Biochemist: The target is a DUF167 family protein from Lichenihabitans, possibly just one domain of it: MVLKADRQIFAPAFSSDGDGVRLSVRVTPRAGRTGIDGLVVDADGRASVQVRLVAAPVEGAANASLIAALAAALNLRKRDITIRSGATSRQKILHLAGDAPAIVERLELLLNPTGP

The starting binder is a nanobody, numbered straight along its chain: QVQLQESGGGLVQPGGSLRLSCIASGRTSSLDSAGWFRQVPGKERTFVSGIQDESPITYYVNSVKGRFTISRDRAKNTVYLQMNSLKPEDTAVYYCAAYDEDVGTDYWGQGTQVTVSS

This is the structural model for those sequences.
Amino acid sequence: MVLKADRQIFAPAFSSDGDGVRLSVRVTPRAGRTGIDGLVVDADGRASVQVRLVAAPVEGAANASLIAALAAALNLRKRDITIRSGATSRQKILHLAGDAPAIVERLELLLNPTGP
Amino acid sequence: QVQLQESGGGLVQPGGSLRLSCIASGRTSSLDSAGWFRQVPGKERTFVSGIQDESPITYYVNSVKGRFTISRDRAKNTVYLQMNSLKPEDTAVYYCAAYDEDVGTDYWGQGTQVTVSS
Repeated sequence: MVLKADRQIFAPAFSSDGDGVRLSVRVTPRAGRTGIDGLVVDADGRASVQVRLVAAPVEGAANASLIAALAAALNLRKRDITIRSGATSRQKILHLAGDAPAIVERLELLLNPTGP
Repeated sequence: QVQLQESGGGLVQPGGSLRLSCIASGRTSSLDSAGWFRQVPGKERTFVSGIQDESPITYYVNSVKGRFTISRDRAKNTVYLQMNSLKPEDTAVYYCAAYDEDVGTDYWGQGTQVTVSS
């Protein structure tokens, strides 16, 4: 896995960096169920993982719910997930601290569940 | 220095199909991050489809989902765009792009014209 710098031909939803994985997320607050809906891509080729949250669209509750959902889905501790940008926005950049290849593998399985 | 060479464009009737090819050559031939963009004269170049990593993870703009398929053949250093059910609004110059991690820069092909007309 080669580290992907800030410049790429499109912005993938996740990439490894030196101490973990950078993850782009688009949050949809709503009543119902928390879930990860796969990928959304804009016209500029910027991709994000779309996450539905039961939590109200109040930034503290939504952020805590997002972290809890991702920790559970990726088998990470909540303390290993930080919001690097977009704390008050539906579009967020997260850092997932840990073994980058292992985290990437879990993300790929989550987004492509028929893979190995 | 990555050199990208596109082919497969042409004139096709609505509902038809084309397969675009993008062959990478030069100092590095890795296509870990590659994609297709398109441009109509007088408008900005826009994303069509992209491919990421070994799995691979594929990306499509909504207007082409279900009609276009991106794929990659690493042995041939080639990225493909299979375009089915073509519509007049798909008419554009299609550009292949790839990111070369060794140099830290992106590369673009010269473009291939796709025209969908009755």

Structural biologist: All structures and binding effects here come from computer predictions rather than measurements.

Biochemist: What happens with G50A + D106G?

Structural biologist: The binder's Gly50, in CDR2, grazes the target's Phe10, and Asp106, in CDR3, rests against the target's Ile9. The variant is predicted to bind worse than the starting design, which remains our reference. It has no reliable modelled placement, so crowding at 50 and lost contact at 106 are only possibilities.

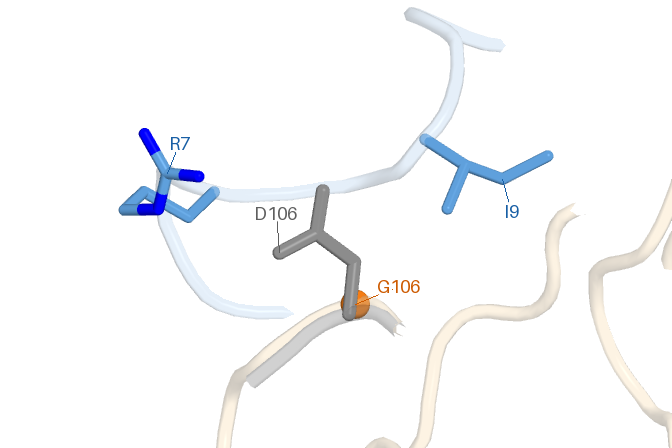
D106G laid onto the reference pose near target Arg7 and Ile9, with the old side chain gray, the new one orange and target residues blue. Only one of the repeated predictions is pictured each time, with dashes for its possible hydrogen bonds; the text counts only contacts that most of the models share.

Biochemist: And A34G + Y59R + D106L?

Structural biologist: Besides Asp106, this changes Ala34 in CDR1, which brushes target Ile9 and Phe10, and Tyr59 in CDR2. That tyrosine lies against the target's Phe10, Pro12, Leu39, Val41 and Ala47 and hydrogen-bonds to its Ala13 backbone. The variant scores far below the reference, with no dependable pose. I suspect the charged arginine suits that greasy patch poorly, but the swaps can't be separated.

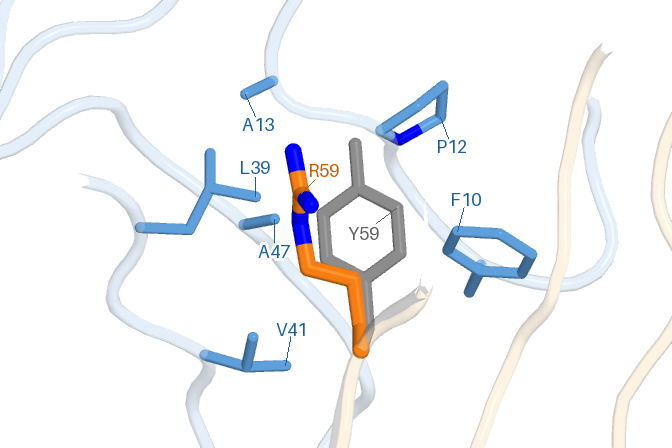
Y59R laid onto the reference pose among target Phe10, Pro12, Ala13, Leu39, Val41 and Ala47.

Biochemist: What about I57A alone?

Structural biologist: Ile57, in CDR2, leans on the target's Phe14. Predicted binding is about unchanged, so the reference stays. Alanine makes no lasting contact, but the binder shifts and its Pro56 reaches Phe14, perhaps compensating.

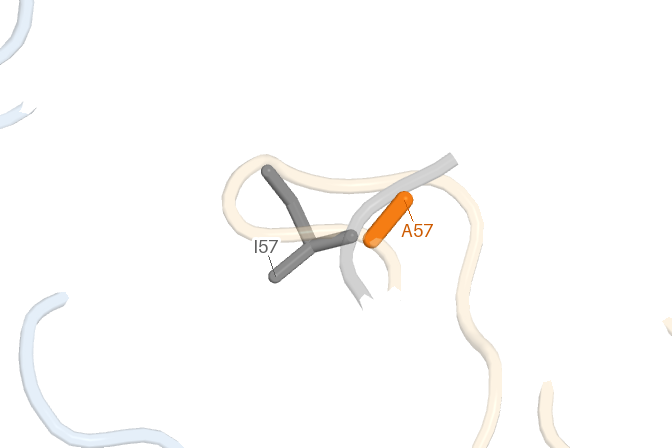
I57A, with the old binder laid onto the new pose.

Biochemist: How does D106N fare?

Structural biologist: It turns the acid beside target Ile9 into a neutral amide. This is predicted to strengthen binding greatly, and it becomes the reference. Asn106 still touches Ile9, while a shift brings the binder's framework Phe37 and Phe47 against target Phe10 and Ala43, respectively. Probably a negative charge is costly beside nonpolar Ile9 and near the target's acidic Asp6.

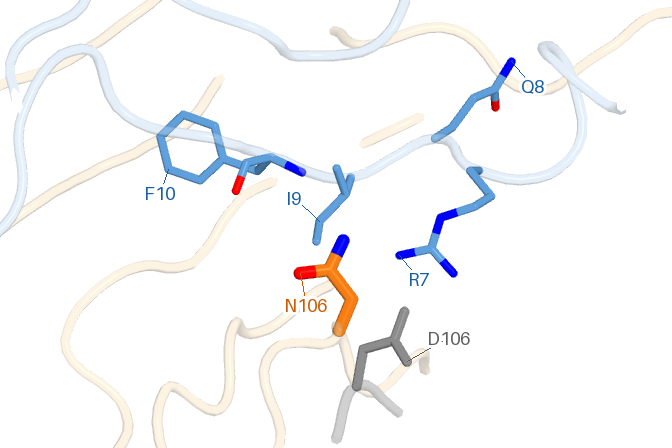
D106N beside target Arg7, Gln8, Ile9 and Phe10.

Biochemist: With Asn106 in place, what does Q52V + I57V do?

Structural biologist: Gln52, in CDR2, contacts target Pro12 and Phe14 and hydrogen-bonds to the Phe14 backbone. Ile57 touches target Phe14 and Glu108. The variant is a much poorer predicted binder. Val52 meets Phe10 and Pro12, and Val57 keeps only Glu108. Both shorter side chains let go of Phe14, which may explain the drop.

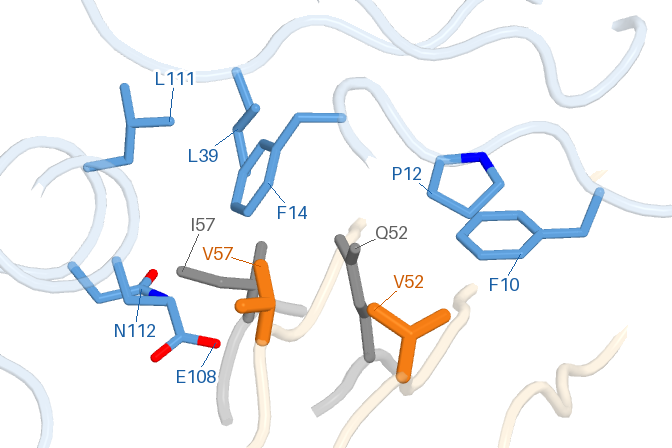
Q52V + I57V near target Phe10, Pro12, Phe14 and Glu108.

Biochemist: And A34F + Y99H?

Structural biologist: Ala34 skims target Phe10, and Tyr99, in CDR3, sits against target Ile9. The pair scores above the reference and replaces it. His99 contacts target Gln8, while Phe34 only brushes Ile9 and Phe10. The binder resettles, bringing its Ser33 to Ile9, Pro56 to Glu108, and Lys65 into a hydrogen bond with the target's Leu39 backbone. Other contacts go, including Gln52's hydrogen bond. The gain may come from this overall fit, and neither swap can claim it alone.

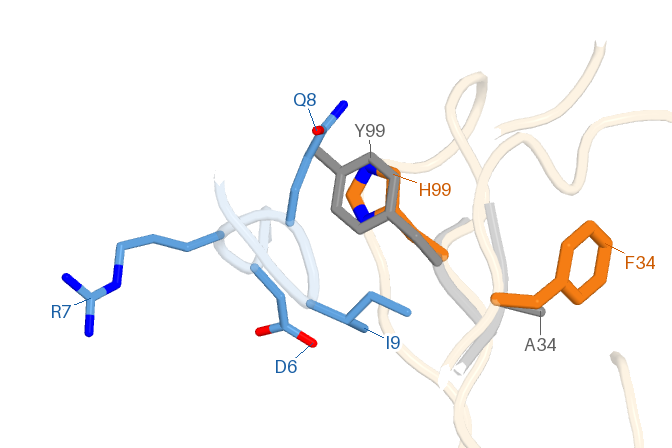
A34F + Y99H near target Asp6, Arg7, Gln8 and Ile9, with the old binder laid onto the new pose.

Biochemist: What about Q52E + H99Y?

Structural biologist: Gln52 now lies against target Phe10 and Pro12, and His99 against Gln8. These swaps are predicted to weaken binding sharply, and the binder's position becomes uncertain. Burying glutamate against nonpolar residues could be costly, though the restored tyrosine might also fit badly with Phe34 present.

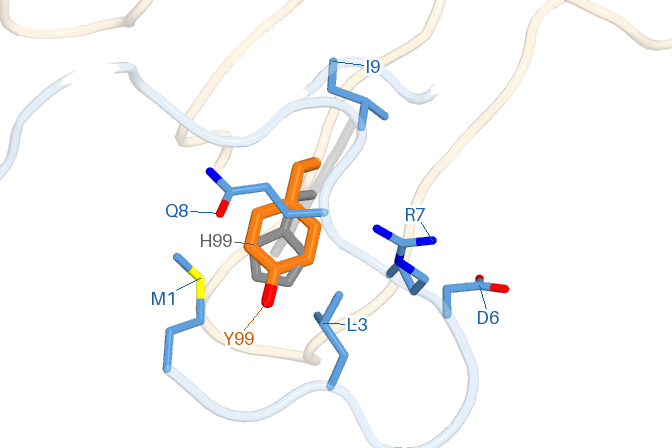
H99Y near target Asp6, Arg7, Gln8 and Ile9.

Biochemist: Does D32S matter?

Structural biologist: Asp32, in CDR1, has no consistent contact with the target. The variant scores level with the reference and isn't kept. Serine finds no partner either, which probably explains the tie.

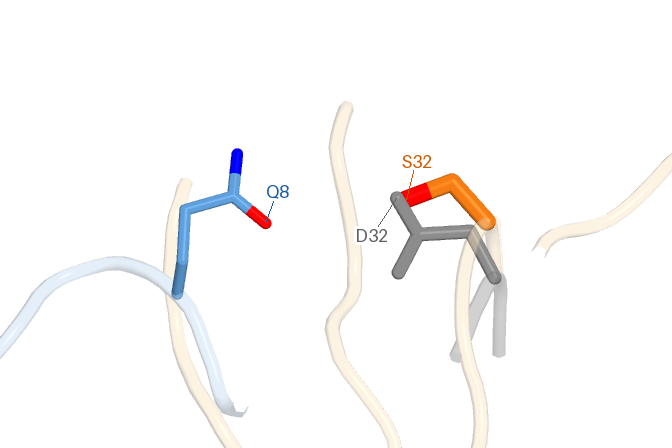
D32S near target Gln8.

Biochemist: What comes of Q52L + E54D + T105R?

Structural biologist: Gln52 touches target Phe10 and Pro12, while Glu54 in CDR2 and Thr105 in CDR3 hold nothing steadily. This is a better predicted binder, and all three swaps carry forward. Leu52 keeps both neighbors, Asp54 grazes target Glu108, and Arg105 grazes target Leu3 and Asp6. The binder's Asp32 and Ser33 also gain hydrogen bonds to Gln8. Leucine plausibly suits the nonpolar rings, and arginine may complement Asp6, but no variant isolates either.

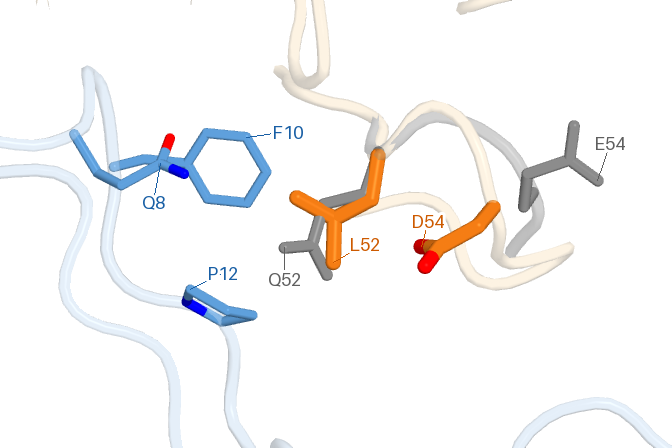
Q52L + E54D with target Gln8, Phe10 and Pro12.

Biochemist: And S33A + T58L?

Structural biologist: Ser33, in CDR1, hydrogen-bonds to target Gln8 and touches Ile9. Thr58, in CDR2, just reaches target Leu39. Predicted binding hardly moves, and the reference stands. Ala33 keeps the Ile9 contact without the hydrogen bond, and Leu58 stays marginal. That bond seems dispensable, unless the swaps offset each other.

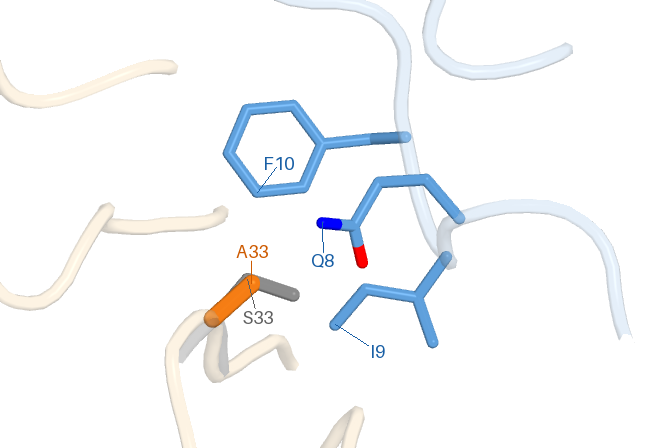
S33A beside target Gln8, Ile9 and Phe10.

Biochemist: How about F34N + L52G + N106Y?

Structural biologist: Phe34 lightly touches target Ile9 and Phe10, and Leu52 covers Phe10 and Pro12. Asn106 by now contacts target Asp6 and Ile9, hydrogen-bonding to Asp6 through its own backbone and to the backbone of Arg7. The variant is predicted to bind far worse. Gly52 hardly reaches its neighbors, and Asn34 only skims Phe10. Tyr106 keeps Ile9 but bonds to the Phe10 backbone instead. The binder shifts and loses its hydrogen bonds to Gln8, so both nonpolar and polar losses probably contribute.

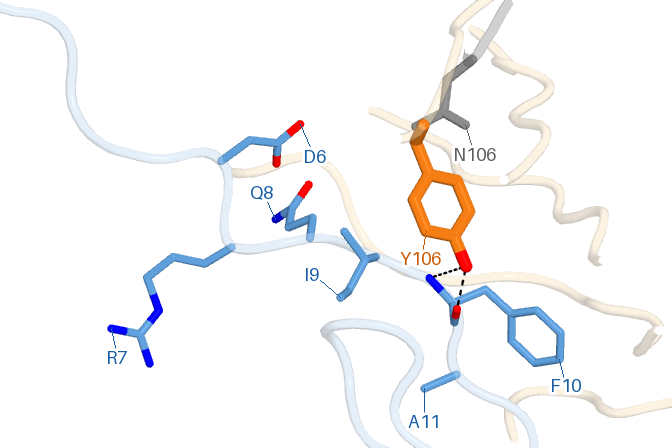
N106Y along the target stretch from Asp6 to Ala11.

Biochemist: What does V103I do?

Structural biologist: Val103, in CDR3, has no regular target partner. The variant scores about the same and is set aside. Isoleucine merely grazes target Lys4, presumably too little to matter.

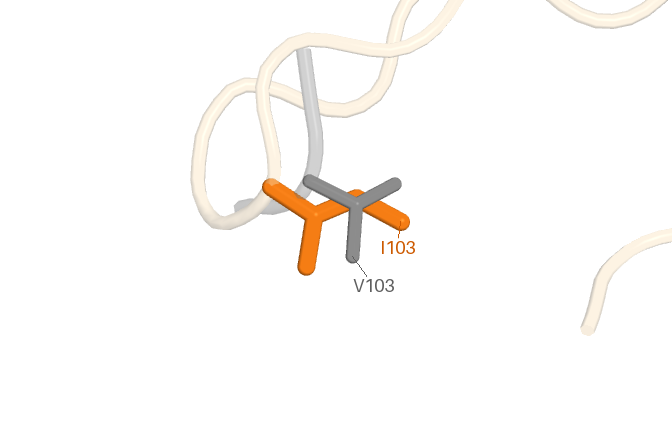
V103I in the binder.

Biochemist: And F34L + L52Y?

Structural biologist: Phe34 again starts at the edge of target Ile9 and Phe10, with Leu52 on Phe10 and Pro12. The pair falls far below the reference in predicted binding. Leu34 only brushes Phe10, while Tyr52 adds a contact with target Ala11 and a hydrogen bond to the target's Gly45 backbone. However, the binder's hydrogen bonds to Gln8 vanish, as does the one from its Ser55 to Glu108. Extra bulk at 52, or less at 34, may disturb the wider fit.

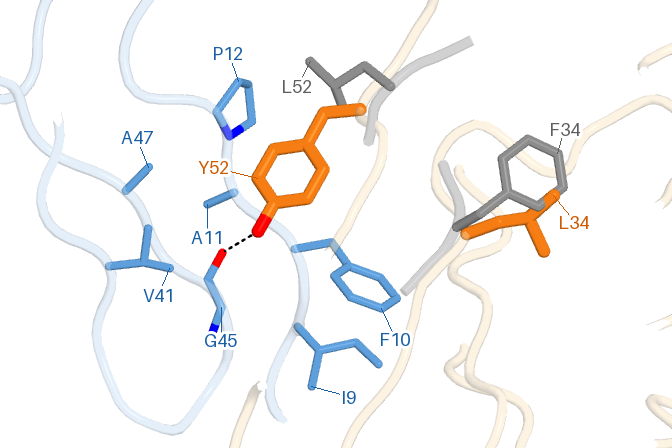
F34L + L52Y near target Ile9, Phe10, Ala11, Pro12 and Gly45.

Biochemist: What about G50V by itself?

Structural biologist: Gly50 makes only glancing contact with target Phe10. Valine is predicted to weaken binding severely, and no trustworthy pose emerges. Glycine probably leaves room for the Phe10 ring, which would also fit the earlier variant containing alanine here.

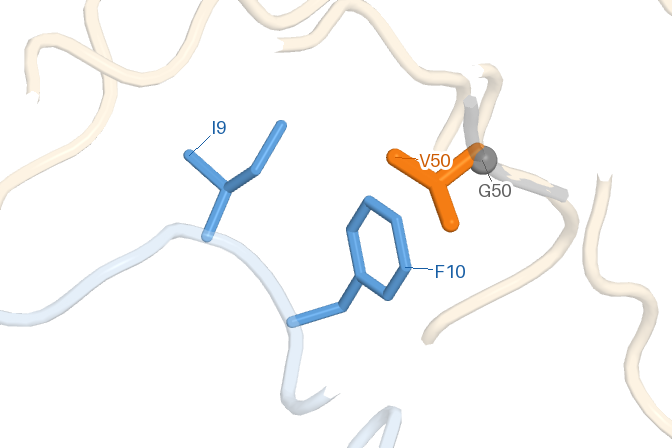
G50V laid onto the reference pose beside target Ile9 and Phe10.

Biochemist: And I57S?

Structural biologist: Ile57 now nestles against target Phe14 and the helix residues Glu108 and Leu111. The variant is a poorer predicted binder. Serine hydrogen-bonds to Glu108 and target Asn112, but that apparently doesn't repay the lost nonpolar contact. Alanine may have been tolerated earlier because Ile57 then touched only Phe14, and Pro56 could stand in.

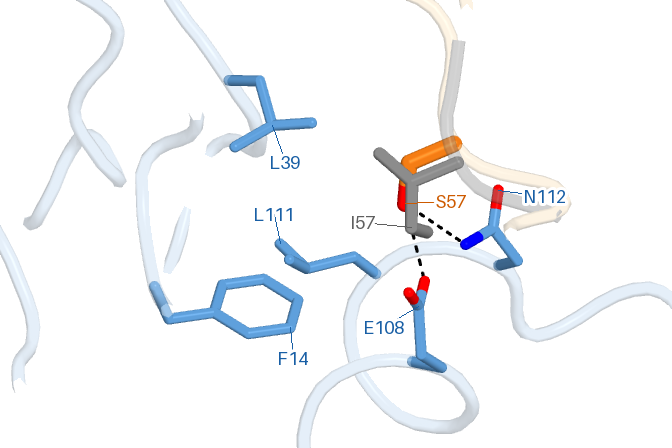
I57S near target Phe14, Glu108, Leu111 and Asn112.

Biochemist: What happens with D54N + I57S?

Structural biologist: Asp54 sits at the fringe of target Glu108, and Ile57 has the same neighbors as before. This also scores below the reference. Asn54 has no stable contact, and Ser57 forms the same hydrogen bonds. Removing the acid near Glu108 offers no evident rescue, so the serine probably accounts for the loss.

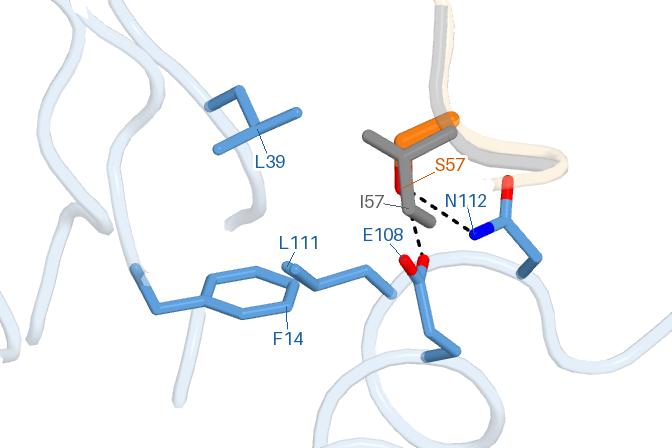
I57S, from the paired variant, near target Phe14, Glu108, Leu111 and Asn112.

Biochemist: And G50N + P56T + N106F?

Structural biologist: Gly50 borders target Phe10, Pro56 in CDR2 rests on Glu108, and Asn106 engages Asp6, Arg7 and Ile9. The variant is predicted to bind much worse and has no convincing placement. Filling the space at 50 could be enough, although losing proline's rigidity or asparagine's amide might contribute.

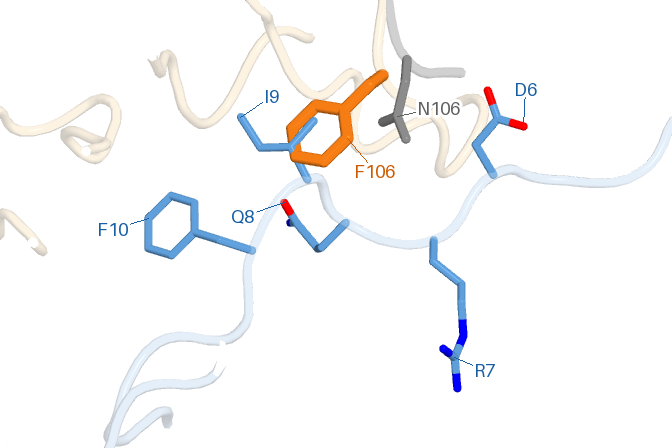
N106F laid onto the reference pose along target Asp6 to Phe10.

Biochemist: How does Y59V fare?

Structural biologist: Tyr59 still spans target Phe10, Pro12, Leu39, Val41 and Ala47 and bonds to the Ala13 backbone. The variant scores far below the reference. Valine keeps Phe10, Pro12 and Val41 but loses the rest, and the binder's Ser55 and Pro56 release Glu108. Being nonpolar seems insufficient here without tyrosine's reach and hydroxyl.

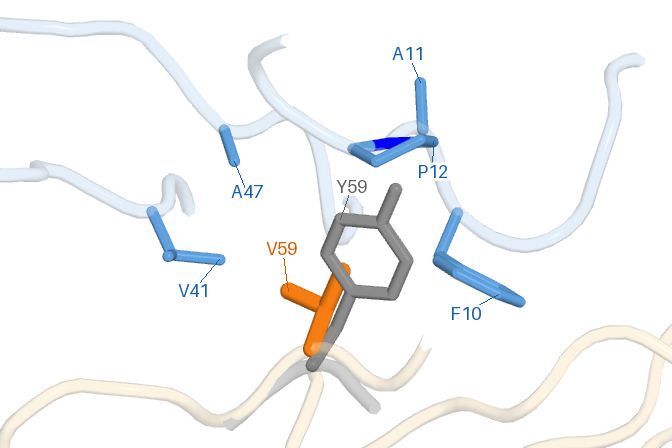
Y59V near target Phe10, Pro12, Val41 and Ala47, with the old binder laid onto the new pose.

Biochemist: Which design comes out best overall?

Structural biologist: The one carrying A34F + Q52L + E54D + Y99H + T105R + D106N. It is predicted to bind far better than the start, with a confidently modelled interface. Its sequence is: QVQLQESGGGLVQPGGSLRLSCIASGRTSSLDSFGWFRQVPGKERTFVSGILDDSPITYYVNSVKGRFTISRDRAKNTVYLQMNSLKPEDTAVYYCAAHDEDVGRNYWGQGTQVTVSS

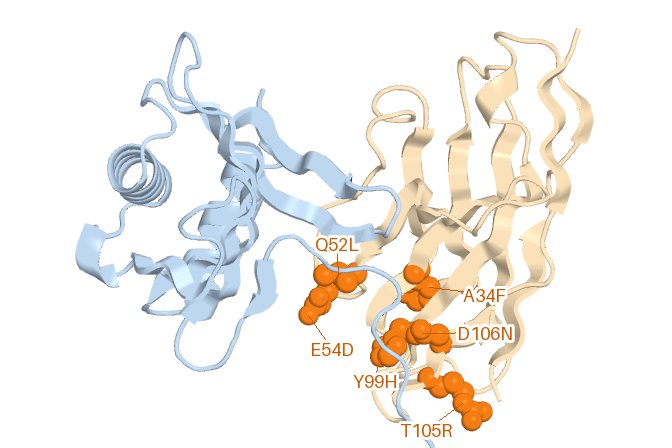
The final complex, with the target pale blue, the binder pale orange and side chains that differ from the start as orange spheres.

Biochemist: So what does this target want from a binder?

Structural biologist: The predictions favor nonpolar cover for the target's Ile9, Phe10 and Pro12 and the neighboring strands. On the binder, that means tyrosine at 59, glycine at 50 to leave room, and isoleucine at 57 against target Phe14 and Leu111. Framework Phe37 and Phe47 also contribute contacts, though neither is varied.

Along the target's Asp6 to Gln8, they favor polar partners, most clearly neutral asparagine at binder position 106. Phe34, Leu52, Asp54, His99 and Arg105 are supported only in combination, while binder positions 32, 33, 58 and 103 tolerate the swaps tried.

The predictions argue against an acid at 106, a side chain at 50, shortening Tyr59, and trading Ile57's nonpolar contacts for hydrogen bonds. Less certainly, they also disfavor charged, very small or very bulky residues at 52.